# Shaping a minibinder for a *Paenibacillus* TetR regulator

The target was a *Paenibacillus* transcriptional regulator containing a TetR C-terminal domain of the Proteobacteria type.

Target sequence: MLLAVVEETSRAVLDMIKQGISDYLWEFEDLEQALVLFCEQFVASANGSSDYSALIRLVTMEAANLPASFLEKLDNATEEGIIRRFTEFGQNGLLDVPDPVMATKHFAALTFLLVFDQPIKAGNLEEEQTKRIISEGVRVFLCAYGKRTVQNENQLSN

Starting binder: SLSFLYEMKDAIQEVLDSGDDDDDTVEALEELERALQKVIDSGGANLNFKLFFFFKYYLRAFAKIGPDNPAMQEVSRIMADYFQ

Predicted starting complex, target first:
């Protein structure tokens, strides 16, 4: 019974991730901006979501009753949508991603992990610091995984 | 209030100071404490997002250490109480 509630709450979190992919990574004019907005909205959703908070509460209450592999299964499920989307970007010529799983891990490390890692800077800069970390991480990601020929030609033609 | 973060850190450190656990358990608790310190150092910025990241380390630690370790029991209690 309580495991079923944890699984349902996990599904609600996964649906929020799927919605973010749908909202920002299906239709866009600029891939760099789309990736930045996706990350910004993911962080904002996590900060404001009762579903994320309920998931943490339920799992920590039921930790002894959860399968040991629960974290791995949840992480895999959260990444699957992004991996699939990056695979499609490679097929469509927007990214150079021979290994979409590794590309997704690099993307998360360059964005979400750096947001986690950054201490507070002086002043009232939380949102601006988060945006700068994400923007810079996406830029680095696209330096490594963007279609260099197409991306360079577009930059020069502007 | 961020006092719950320091309560969790103290619980981990008390168990580490006891010297009672094997090397694999100590390594897992030290990893968890390092992740917790990053949340503490942020002073509440993006707190719930960072707690989701810390939660990844918590589940990893829990899977390695198990439900009977006093540090894991106390971290679990404090996290559940905070999100109540």
């Amino acid at each position: 019974m309580l495991l079923a509630v944890v699984e349902e709450t996990s599904r609600a979190v996964l649906d929020m991730i799927k919605q973010g992919i749908s909202d920002y990574l299906w239709e866009f004019e600029d891939l760099e901006q789309a990736l930045v907005l996706f990350c910004e909205q993911f962080v904002a959703s996590a900060n404001g979501s009762s579903d994320y908070s309920a998931l943490i509460r339920l799992v920590t209450m039921e930790a002894a009753n959860l399968p040991a592999s629960f974290l791995e299964k949840l992480d895999n499920a959260t990444e699957e949508g992004i991996i699939r989307r990056f695979t499609e970007f490679g097929q469509n010529g927007l990214l150079d991603v021979p290994d979409p799983v590794m590309a997704t891990k690099h993307f998360a490390a360059l964005t979400f992990l750096l947001v986690f890692d950054q201490p507070i800077k002086a002043g009232n800069l939380e949102e601006e610091q988060t945006k700068r970390i994400i923007s810079e991480g996406v830029r680095v990601f696209l330096c490594a995984y963007g279609k260099r020929t197409v991306q360079n030609e577009n930059q020069l033609s502007n | 209030s961020l006092s719950f973060l320091y309560e969790m850190k103290d619980a981990i450190q008390e168990v580490l100071d006891s010297g009672d656990d094997d090397d694999d358990t100590v390594e897992a608790l030290e990893e968890l404490e390092r992740a917790l310190q990053k949340v503490i150092d942020s002073g509440g910025a993006n707190l719930n997002f960072k707690l989701f990241f810390f939660f990844k380390y918590y589940l990893r630690a829990f899977a390695k250490i198990g439900p009977d370790n006093p540090a894991m029991q106390e971290v679990s209690r404090i996290m559940a109480d905070y999100f109540q």

All structures and binding outcomes described here were predicted by computation, not measured in an experiment.

## The face formed by binder helices 3 and 4

Round 1 made L47Q+A63I in binder helix 3. L47 had only grazed target N47, and A63 had no lasting contact. Predicted binding was stronger, and both changes were kept. Q47 remained peripheral, whereas I63 packed against target L71 and E72, and binder F62 also reached L71. Better burial of that leucine probably helped, although neither change was tested alone.

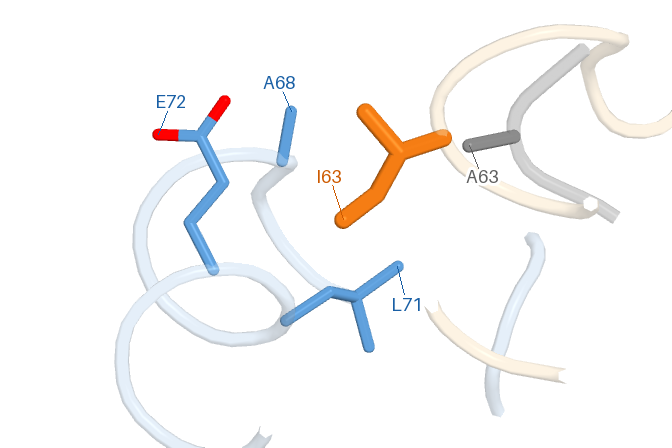
A63I beside target A68, L71 and E72, with the old side chain gray, the new one orange and target residues blue. The close-ups each come from a single predicted structure, whose polar contacts are dashed; the text follows the consensus of the predictions, so the two can differ.

Round 2 tried A45P+K50E+R60L+A80M. Binder A45 had touched target E126, K50 had met F116 and the Q118 backbone, R60 had paired with D75, and A80 had rested against T60 and M61. Predicted affinity was much lower, and the set was dropped. No reliable complex emerged. Losing both positive charges or crowding position 80 could have been responsible.

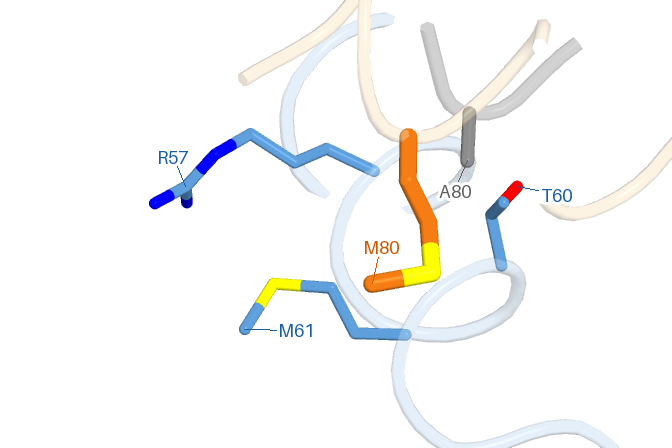
A80M near target R57, T60 and M61.

Round 3 introduced F83H in helix 4, where the phenylalanine had lain against target S53, I56 and R57. The variant was superior by the score and became the best design so far. Histidine touched the same residues, so the contacts did not explain the gain. A smaller, more polar ring may have suited this partly polar patch.

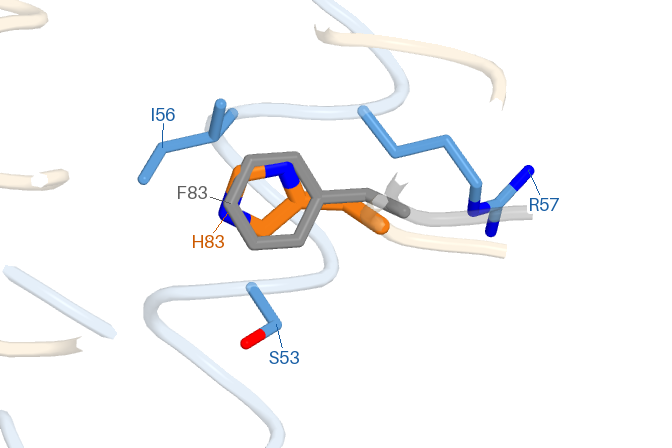
F83H beside target S53, I56 and R57.

Round 4 tested F62A, removing a helix 3 ring that had covered target A63, A64 and L71. Predicted binding was far weaker, so F62 stayed. Alanine scarcely reached L71, and binder A80 lost its packing against target T60. A methyl group was probably too small to cover this nonpolar patch.

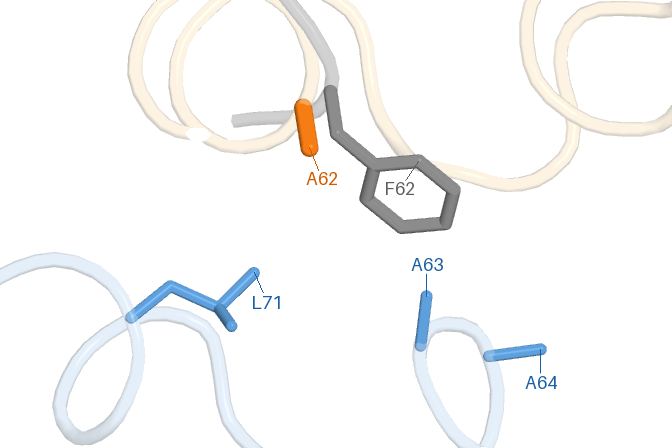
F62A facing target A63, A64 and L71.

Round 5 made S76A in helix 4, where serine had only brushed target T60. This design was expected to be a weaker binder and was set aside. A76 packed against T60, but binder A80 lost both its packing and its backbone hydrogen bond there. The new contact apparently did not repay those losses.

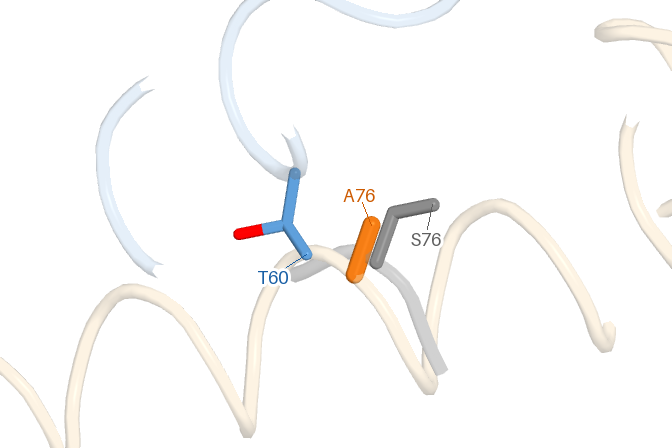
S76A next to target T60.

## The start of binder helix 3

Round 6 combined A45S+Q47L+N48R+F53I. Binder A45, in the preceding loop, had touched target E126, and Q47 had grazed N47. Binder N48 had packed against N47 and bonded to its backbone, while F53 had contacted target F112, L113 and F116. Predicted affinity was higher, and this became the best design so far, with leucine restored at position 47.

Binder R48 traded the backbone bond for a hydrogen bond to target S53, S45 added contact with I120, and binder N46 gained packing against E126. I53 retained only F116, which binder F49 no longer packed against. The added contacts may have outweighed the reduced aromatic packing, but no single change could be credited.

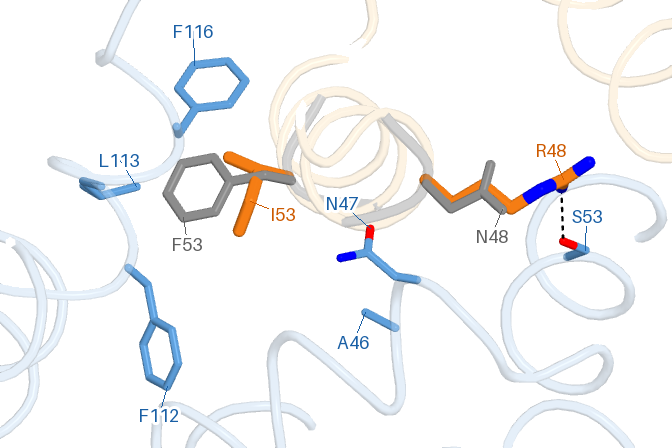
N48R+F53I among target A46, N47, S53, F112, L113 and F116.

## The surface around target I56 and T60

Round 7 placed M79R in helix 4, where methionine had leaned on target T60. The variant was far inferior by the score and was discarded. It could not be positioned on the target with confidence, possibly because a charged group was costly to bury where methionine had fitted.

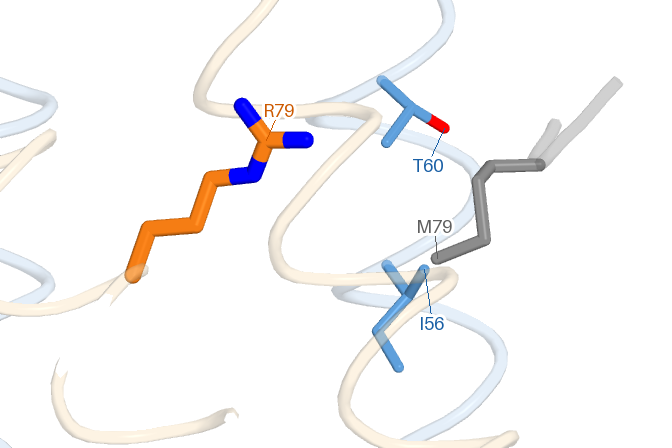
M79R overlaid on the earlier pose, near target I56 and T60.

Round 8 paired F55W+Q84F. Binder F55, in helix 3, had nestled among target I56, V59, T60 and L74, while terminal Q84 had skimmed R57. Predicted binding was much weaker, and neither change was kept. W55 reached target L55 and hydrogen-bonded to T60, and F84 met S53. However, binder R48 and A80 lost their hydrogen bonds, and L59 lost its packing against target L74. The larger ring may have displaced its neighbors, though Q84F could also have contributed.

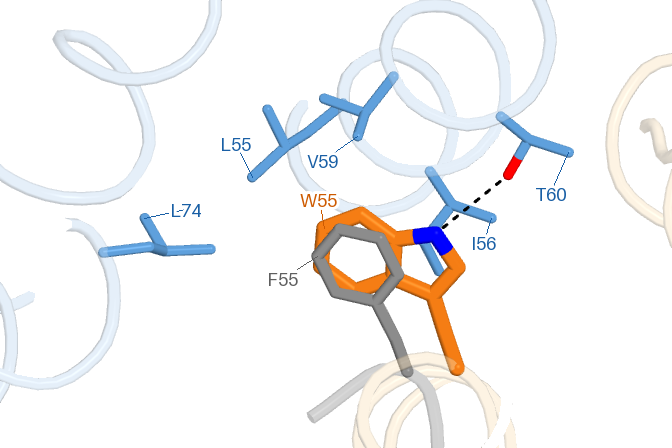
F55W among target L55, I56, V59, T60 and L74.

Round 9 changed the same phenylalanine alone, with F55M. Predicted affinity was lower, so F55 remained. Methionine held target I56 and V59 but gave up T60 and L74. Despite new contacts nearby, binder R48 lost its bond to target S53, and N46 and F52 each lost some packing. Phenylalanine's flat ring probably filled this site better than a flexible chain.

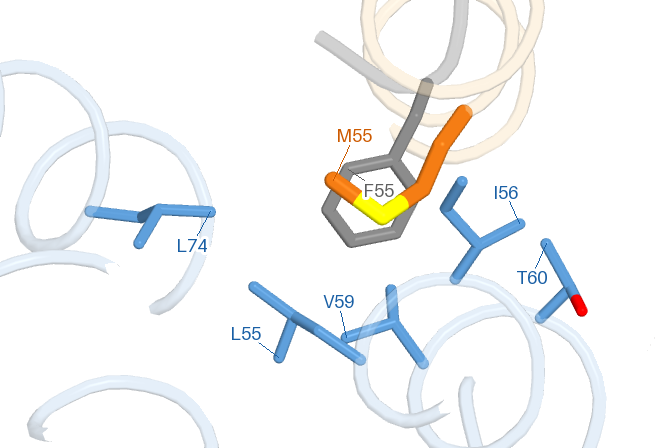
F55M among target L55, I56, V59, T60 and L74.

## The flanks around target D75 and F116

Round 10 applied K50I+K56Q+I63R+V75I. Binder K50 had touched target F116 and bonded to the V115 and Q118 backbones, while K56 had formed a salt bridge with D75 and hydrogen bonds to its backbone and T78. Binder I63 had covered L71 and E72, and V75 had no regular partner. The result was expected to be a far weaker binder and was rejected. With no dependable complex, the cause was uncertain, but removing both lysines plausibly broke their polar links.

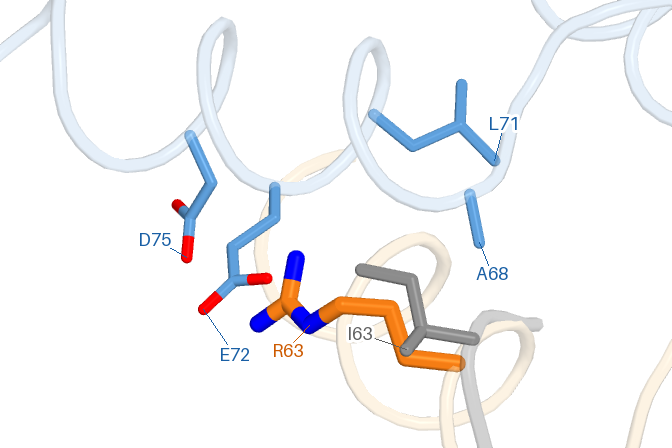
I63R overlaid on the earlier pose, near target A68, L71, E72 and D75.

Round 11 spanned helices 2 and 3 with A35I+S42M+K56N+Y58Q. Binder A35 had touched target F116, S42 had skirted F116 and the Q118 to I120 loop, K56 had held D75 and T78, and Y58 had rested on T60. Predicted affinity was far lower, and the changes were abandoned. M42 packed along target D117 to P119 and Q58 bonded to T60, but N56 hardly reached D75. Losing the salt bridge may have outweighed the additions, although K56N was not isolated.

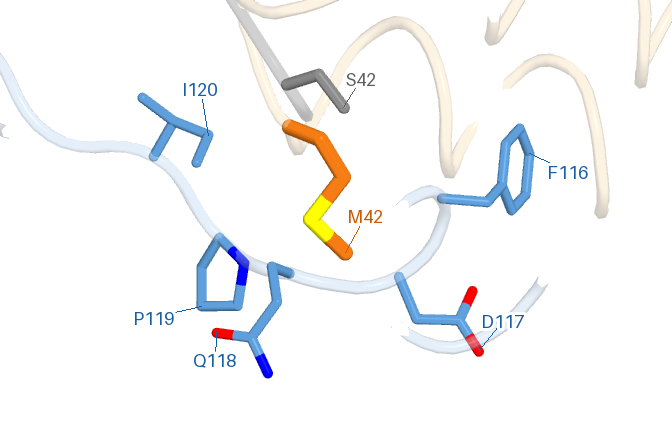
S42M beside target F116, D117, Q118, P119 and I120.

Round 12 tried F62M, replacing the ring that covered target A63, A64 and L71. Predicted binding was essentially unchanged, and the best design so far kept F62. Methionine held only L71, while binder F55 gained target L55 and S76 settled against T60. Read alongside F62A, this suggested that nonpolar bulk mattered more here than aromaticity.

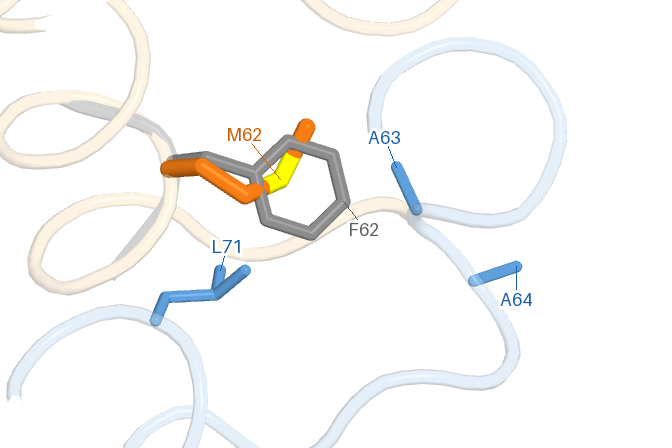
F62M facing target A63, A64 and L71.

## The nonpolar core and its edges

Round 13 made V39K+F49W. Binder V39, in helix 2, had touched target F116, and F49 had sat among F42, V43, A46, F112 and V115. The pair proved far inferior by the score and was not retained. No trustworthy arrangement was found. Tryptophan may have overfilled the pocket, or lysine may have brought charge against a nonpolar ring.

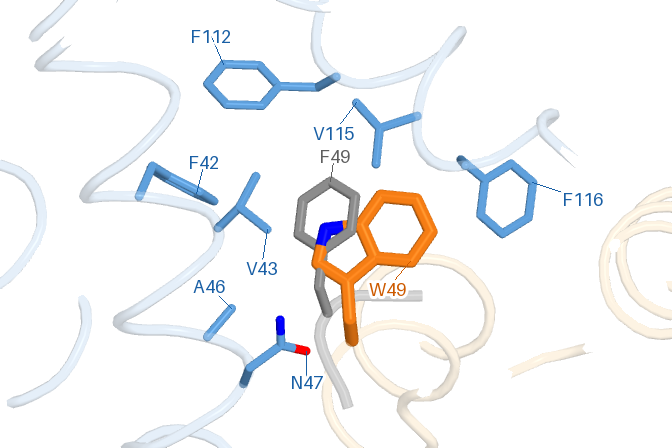
F49W overlaid on the earlier pose, among target F42, V43, A46, F112 and V115.

Round 14 tested G44F+R48L+F55E+L59Y. Binder G44, in the loop, had no stable contact, and R48 had engaged target N47 and S53. Binder F55 had filled the site by I56 and V59, and L59 had met L71, L74 and D75. Much weaker predicted binding ruled the set out. The complex could not be modelled confidently, but placing glutamate in a largely nonpolar site was a likely liability.

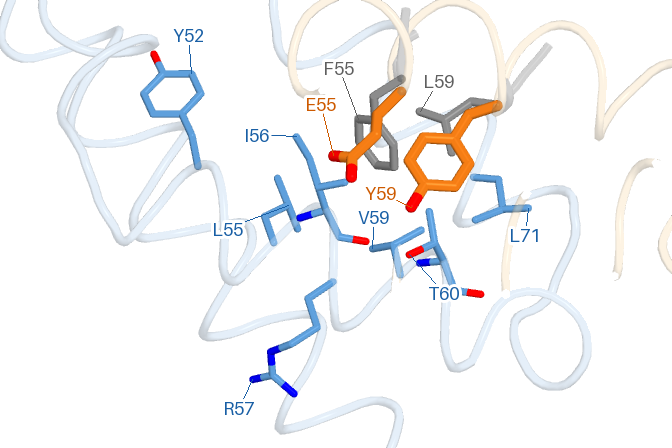
F55E+L59Y overlaid on the earlier pose, near target I56, V59, T60 and L71.

Round 15 introduced F55N+Q84Y, altering the ring between target I56, V59, T60 and L74 and the terminal residue that skimmed R57. Predicted affinity was much lower, and both changes were dropped. No convincing binding mode appeared. Small, polar asparagine probably left the site poorly filled, though the effect of Q84Y could not be separated.

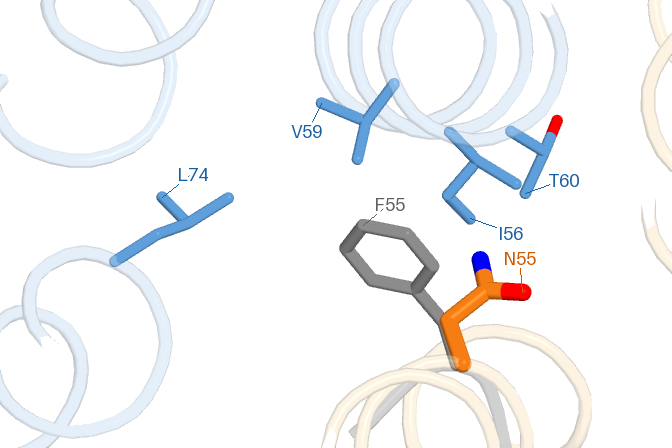
F55N overlaid on the earlier pose, among target I56, V59, T60 and L74.

Round 16 combined D41H+G44N+I53K+A80L. Binder D41 had brushed target P119, G44 had lacked a partner, I53 had touched F116, and A80 had lain against T60 and M61. This variant was expected to be a much weaker binder and was discarded. Its placement was uncertain. Charge beside F116 or extra bulk at position 80 might have disrupted the fit.

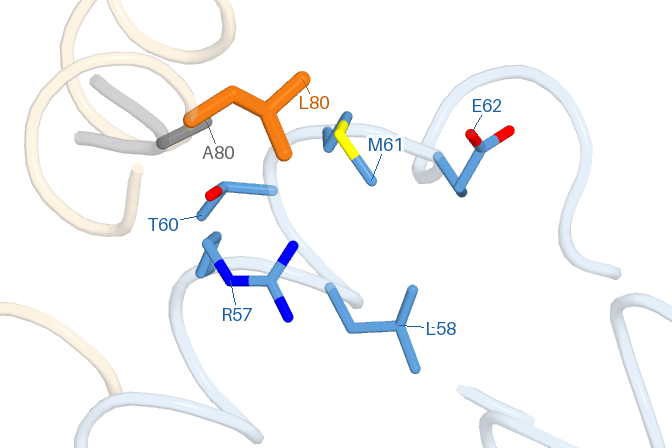
A80L overlaid on the earlier pose, near target R57, T60 and M61.

## What the target's surface favored

The best design overall came from round 6. It carried A45S+N48R+F53I+A63I+F83H, and its predicted binding was far stronger than that of the starting design.

Final binder: SLSFLYEMKDAIQEVLDSGDDDDDTVEALEELERALQKVIDSGGSNLRFKLFIFFKYYLRAFIKIGPDNPAMQEVSRIMADYHQ

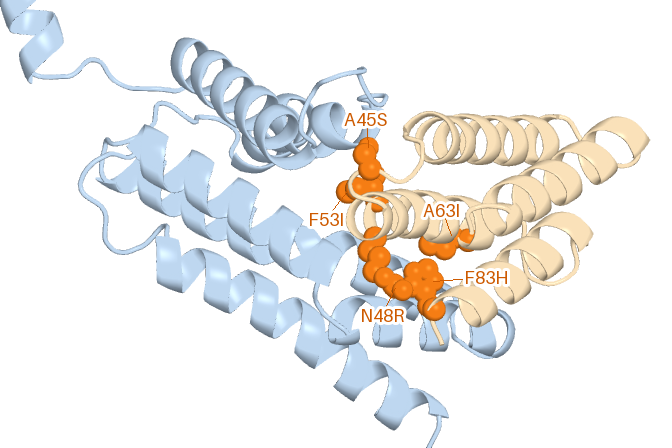
The final complex, with the target pale blue, the binder pale orange and side chains that differ from the start as orange spheres.

The predictions favored an interface built on a nonpolar stripe along binder helix 3. F49 occupied the pocket by target F42 and F112, F52 and F55 covered I56, and L59, F62 and I63 gathered around L71. Every variant that replaced F55 had weaker predicted binding, whereas position 62 accepted methionine but not alanine. Binder A35, V39, I53 and Y57 surrounded target F116.

At the edges, the favored design used long, positive side chains: binder K56 and R60 for target D75, K38 for D117, K50 for the V115 and Q118 backbones, and R48 for S53. In helix 4, the predictions preferred serine to alanine at 76, methionine to arginine at 79, and histidine to phenylalanine at 83.

More tentatively, because these changes came in groups, the predictions argued against removing binder K50 or K56, enlarging F49 or A80, and putting charge at positions 39, 53 or 55. They favored close-fitting side chains that added contact while preserving the surrounding salt bridges.